Student: The target is an HTH merR-type domain-containing protein from Chloroflexota, possibly just one domain of it: MKIQDVAARTKLSIHTLRYYEGLGLIVPVARAGNGHRIYSEYDVERIVFVSRLRAMGMPITTIQRYMQLAQQGDATVTERLQILERHEVVVMQHLQEFQNHLALIRRKIAHYRELFHANLMAEDDVEEPTAPIGTVET

The starting nanobody, numbered sequentially along its chain, is: QVQLVESGGGLVQAGGSLRLSCAASGITVSDNPMAWYRQDPGKQRALVARIERDGSTEYDDSVKGRFTISRDNAKNTVHLQMNSLKPEDTAVYYCNAQDIRTLTQYWGQGTQVTVSS

The predicted pose of the binder on its target:
Amino acid sequence: MKIQDVAARTKLSIHTLRYYEGLGLIVPVARAGNGHRIYSEYDVERIVFVSRLRAMGMPITTIQRYMQLAQQGDATVTERLQILERHEVVVMQHLQEFQNHLALIRRKIAHYRELFHANLMAEDDVEEPTAPIGTVET
Amino acid sequence: QVQLVESGGGLVQAGGSLRLSCAASGITVSDNPMAWYRQDPGKQRALVARIERDGSTEYDDSVKGRFTISRDNAKNTVHLQMNSLKPEDTAVYYCNAQDIRTLTQYWGQGTQVTVSS
Repeated sequence: MKIQDVAARTKLSIHTLRYYEGLGLIVPVARAGNGHRIYSEYDVERIVFVSRLRAMGMPITTIQRYMQLAQQGDATVTERLQILERHEVVVMQHLQEFQNHLALIRRKIAHYRELFHANLMAEDDVEEPTAPIGTVET
Repeated sequence: QVQLVESGGGLVQAGGSLRLSCAASGITVSDNPMAWYRQDPGKQRALVARIERDGSTEYDDSVKGRFTISRDNAKNTVHLQMNSLKPEDTAVYYCNAQDIRTLTQYWGQGTQVTVSS
């Protein structure tokens, strides 16, 4: 298939696809006799997987090593598994960080909902917020 | 465990024919892209022919019209019919399977093709 078909299937721009090729993440792309890039189904699935690994924050060099190891068959399964297991820990840490952010925002929202309710009851017009946003970074 | 076992290589005179076979186990040839690569002495492996899951085929320009990749799904086997052989076709030929779900590539041990002038 041609690069435009790959872009449509992967939901990636042609610029991103060329960027991945330049980084060696898509190596090497077969060419037709007229010099045009010909992408296989395997190339498309590699592109999708690389994109997912990038979205979850895996470093480019780690992705490059993983994809090189996959070209060597089952002899490298243990090292490929270790790469994924190490990154699972990173993703779990990011998930916990975002869960903490969500909890903080929810407490702030609950406080302002009470303040809004108090203002509708016409008792007091203003009440000071109790939770500054700066405490989120821990 | 995936295994690819090539056969059908050998010595042949220029203008002759050979049929390479790749018996696959642990992977289904109809469900995954299959290919033949060649390796020249001192060089890296290069694509010769590929067959996709949908049966579509792709060939290196140097072998178009002379080589045909095919598969036998019942025997879980891939073939390369090599016609009008030239001395330049001399290389070790490798069967390749590209597991589309795991993105793992598998290789056979290779079969020597030698074309004498």

Tutor: The structures and outcomes we discuss come from a structure prediction model, so real binding may differ.

Student: The first mutant combines R50S and L103R. Binder R50, in CDR2, rests on target S40. L103, in CDR3, lies against target Y42, E45, R46 and F49, and its backbone hydrogen-bonds to Y42. What happens?

Tutor: Predicted affinity decreases sharply, and the model cannot place the mutant reliably. Arginine probably suits this partly hydrophobic patch poorly, especially beside target R46, though R50S may contribute. The starting design remains the reference.

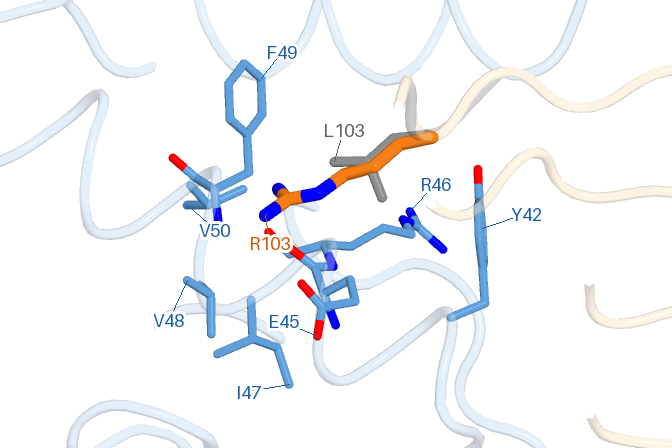
L103R overlaid on the reference pose near target Y42, E45, R46 and F49, with the old side chain gray, the new one orange and target residues blue. In every panel, a dashed line is a polar contact in that particular model; the discussion ignores those that don't recur across predictions.

Student: What about E52K, D99E and I100V? In CDR2, E52 sits near the like-charged target E41. In CDR3, D99 grazes target Y42, while I100 nestles against E41, Y42 and E45.

Tutor: The mutant comes out behind, with no dependable pose. Lysine should relieve the repulsion, but any benefit may be outweighed by valine covering less surface.

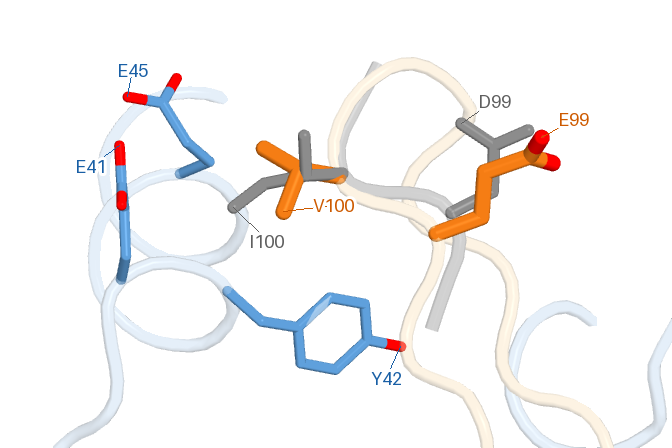
I100V and D99E beside target E41, Y42 and E45.

Student: And L103S with Q105D? L103 occupies the patch by target F49. Q105, in CDR3, touches target Y42 and Q71 and makes backbone hydrogen bonds with A70 and G73.

Tutor: The calculation strongly disfavors the pair and leaves its placement uncertain. Serine likely gives up hydrophobic contact, and aspartate may be repelled by target D74.

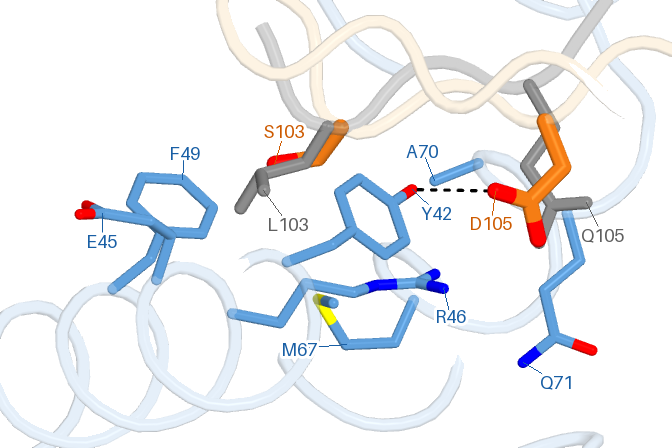
Q105D and L103S among target Y42, R46, F49, A70 and Q71.

Student: How do V29S and I100T fare? Binder V29, in CDR1, has no lasting target contact, whereas I100 leans on target E41, Y42 and E45.

Tutor: They are predicted to be deleterious, and no convincing complex forms. The smaller, more polar threonine is the natural suspect, although V29S could alter its own loop.

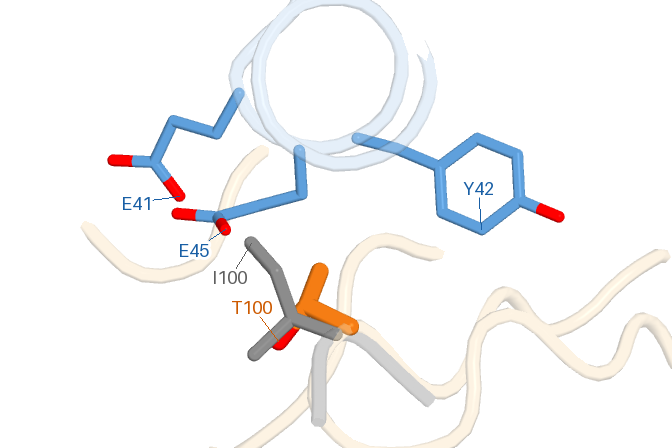
I100T next to target E41, Y42 and E45.

Student: Take I100L, Q105R and Y106D. I100 and Q105 both touch target Y42. Y106, in CDR3, lies against target G73 and D74 and hydrogen-bonds to D74.

Tutor: Predicted affinity decreases, and the binding mode is unclear. Y106D replaces a partner of target D74 with a like charge, a plausible cost that cannot be separated from the other edits.

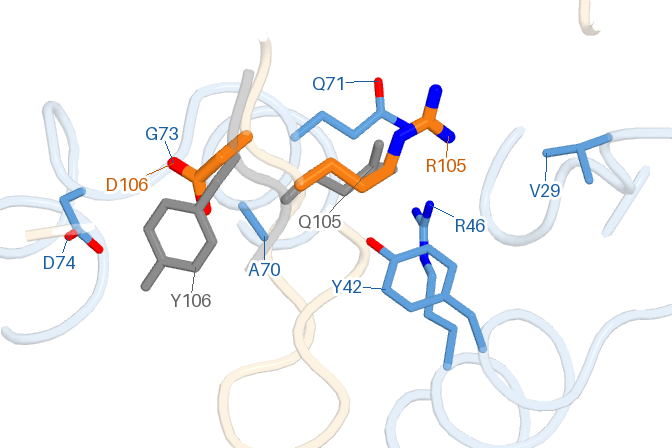
Q105R and Y106D near target Y42, Q71, G73 and D74.

Student: Suppose E52K and I100V, both beside target E41, come with Q98G. Q98, in CDR3, rests on target Y42.

Tutor: This comes out behind too, without a trustworthy pose. Glycine removes a side chain from Y42 and may loosen the loop, but the two other edits also appeared in an earlier losing mutant.

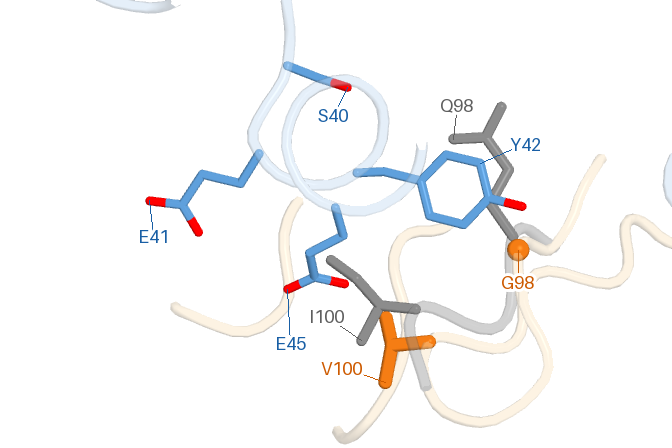
I100V and Q98G by target S40, E41, Y42 and E45.

Student: What of P33S, I100S and L103R? P33, in CDR1, only brushes target E41 and Y42, while I100 and L103 both press on Y42 and E45.

Tutor: The mutant falls far behind in the prediction and finds no settled position. Making both hydrophobic side chains polar probably strips much of the packing around Y42.

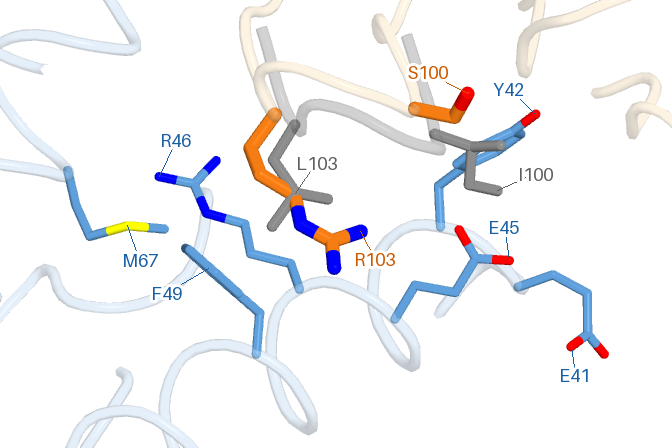
L103R and I100S facing target E41, Y42, E45, R46 and F49.

Student: How about E52K with R53N? E52 is near target E41, and R53, also in CDR2, lies against E41 and forms a salt bridge with it.

Tutor: The pair is predicted to be strongly deleterious, with no reliable pose. Asparagine cannot keep the salt bridge, but that alone need not explain the drop. All three mutants carrying E52K fare poorly, so lysine is also suspect.

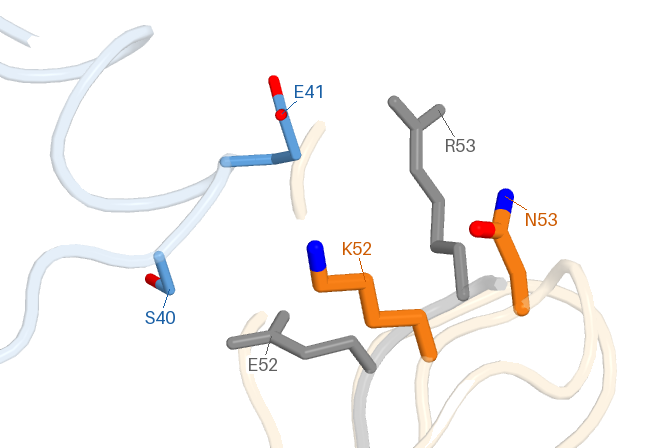
E52K and R53N near target S40 and E41.

Student: Consider R53Y and I100Y. R53 pairs with target E41, and I100 sits against E41, Y42 and E45.

Tutor: Predicted affinity decreases greatly, and the model cannot settle on an arrangement. Two bulky rings may crowd the area around E41.

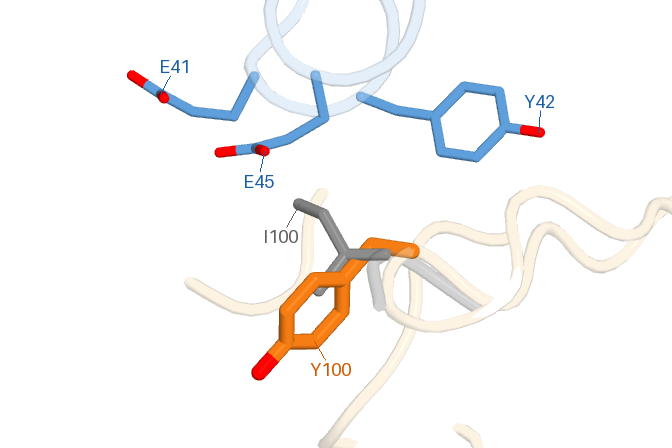
I100Y alongside target E41, Y42 and E45.

Student: And R53I with L103F? R53 has its salt bridge to target E41, and L103 contacts Y42, E45, R46 and F49.

Tutor: The calculation favors this mutant, which becomes the reference. F103 keeps leucine's contacts and also reaches target M67, suggesting that a larger hydrophobic side chain fills the patch better. I53 makes no steady contact, so the salt bridge is dispensable here, though neither edit is tested alone.

Elsewhere, binder L47 meets target I38, and binder E52 and E58 hydrogen-bond to the backbones of target E41 and M1, respectively. Binder T104 loses a hydrogen bond to target R80, and Q105 loses its links to A70 and Q71.

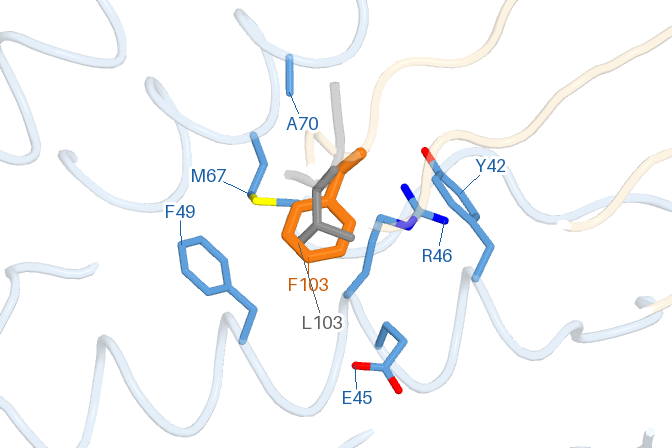
L103F amid target Y42, E45, R46, F49 and M67.

Student: From that reference, what do R50Q, D99K and F103D do? R50 touches target S40, D99 skims Y42, and F103 fills the patch by F49 and M67.

Tutor: They are heavily disfavored, and no credible pose emerges. Aspartate likely fits badly, putting a charge into a hydrophobic site beside target E45.

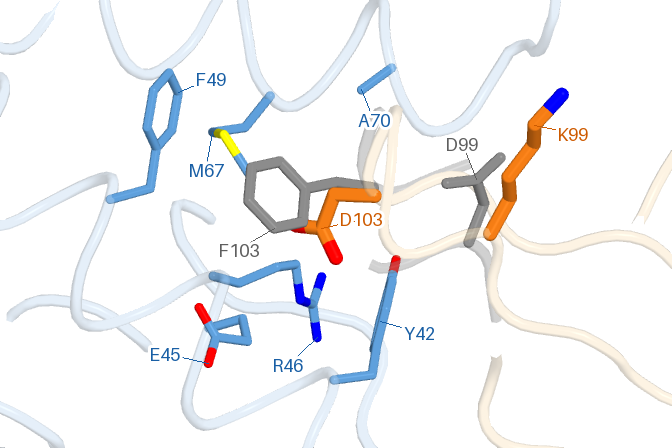
F103D and D99K overlaid on the reference pose near target Y42, E45, F49 and M67.

Student: What about Q98G, T104V and Q105K? Q98 now hydrogen-bonds to target S40 and, like Q105, touches Y42. T104, in CDR3, rests on target G73 and hydrogen-bonds to the backbone of A70.

Tutor: This comes out far behind, its placement unresolved. Valine lacks threonine's hydroxyl and glycine has no side chain to offer, so several contacts may go together.

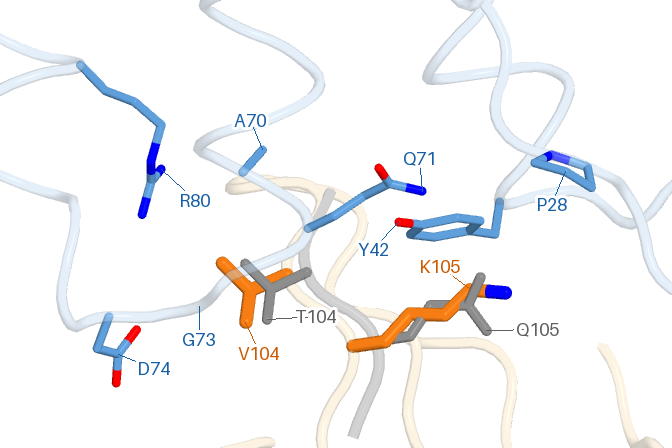
T104V and Q105K near target Y42, A70, G73 and R80.

Student: Take Q98G with T102G and Q105A. Q98 and Q105 contact target Y42, while T102, in CDR3, just reaches target A70 and R80.

Tutor: Predicted affinity decreases steeply, with no firm pose. Two glycines may leave CDR3 too flexible, and trimming 98 and 105 probably uncovers Y42.

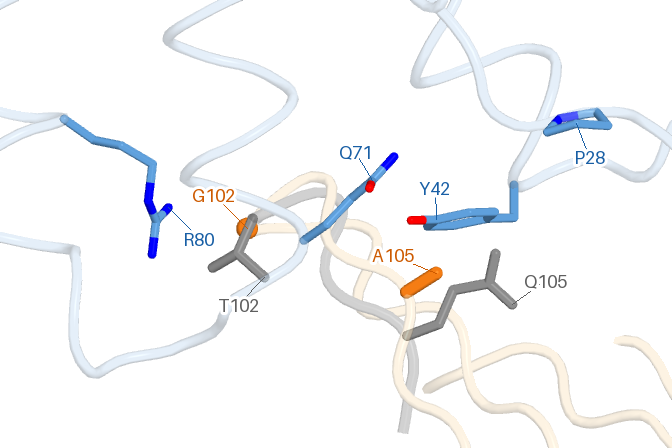
Q105A and T102G near target Y42, Q71 and R80.

Student: How do P33L, D99P and I100F fare? P33 grazes target E41 and Y42, D99 grazes Y42, and I100 now rests on Y42 alone.

Tutor: They are predicted to be very deleterious, and the complex is poorly defined. Removing one proline and adding another could reshape two loops, and phenylalanine may be too large at 100.

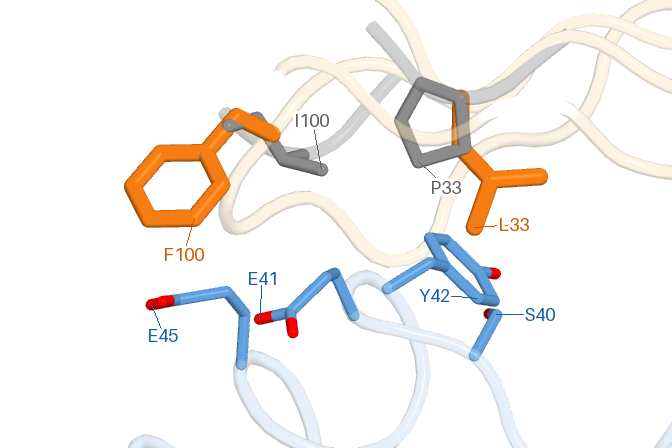
I100F and P33L overlaid on the reference pose by target S40, E41, Y42 and E45.

Student: And I53R, Q98L and D99R? I53 has no steady partner, Q98 contacts target S40 and Y42, and D99 brushes Y42.

Tutor: Predicted affinity increases, so all three edits are kept. The restored R53 forms salt bridges with target E41 and E45, plus a backbone hydrogen bond to E41. L98 stays on Y42 without the bond to S40, and R99 forms a salt bridge with target D74. Binder P33 and I100 gain contact with E41, while E52 loses its hydrogen bond and Q105 leaves Y42. Matching the target's acidic residues probably helps, but no single edit can be credited.

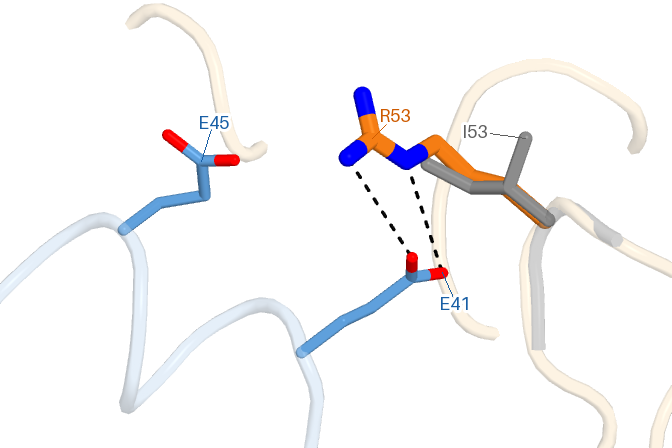
I53R facing target E41 and E45.

Student: Which design is best overall?

Tutor: This last mutant, which carries Q98L, D99R and L103F relative to the start. It comes out far ahead of the start in the prediction, with moderate confidence in its interface: QVQLVESGGGLVQAGGSLRLSCAASGITVSDNPMAWYRQDPGKQRALVARIERDGSTEYDDSVKGRFTISRDNAKNTVHLQMNSLKPEDTAVYYCNALRIRTFTQYWGQGTQVTVSS

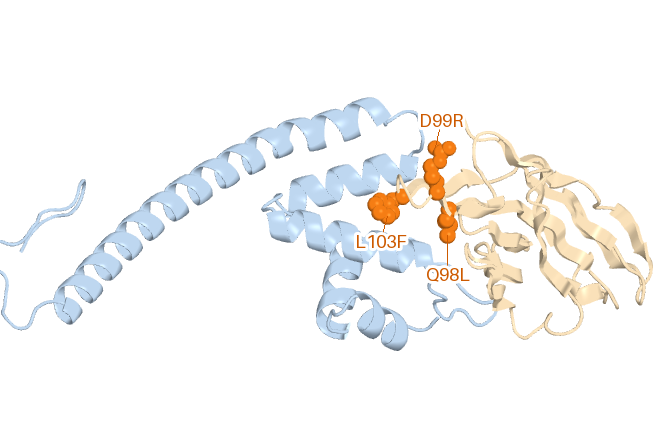
The whole final complex, with the target pale blue, the binder pale orange and side chains differing from the start as orange spheres.

Student: So what does this target want from a binder?

Tutor: The predictions favor hydrophobic CDR3 side chains around target Y42: leucine at 98, isoleucine at 100, and phenylalanine at 103, reaching F49 and M67. Around that core they favor arginines at 53 and 99, facing target E41, E45 and D74. Binder T104 and Y106 supply hydrogen bonds to target A70 and D74, and R50 rests on S40.

The calculation disfavors mutants with polar or charged residues at 103, glycine at 98, lysine at 52, or any replacement tried at 100 or 105. Since edits always come in groups, these are patterns rather than verdicts on single residues.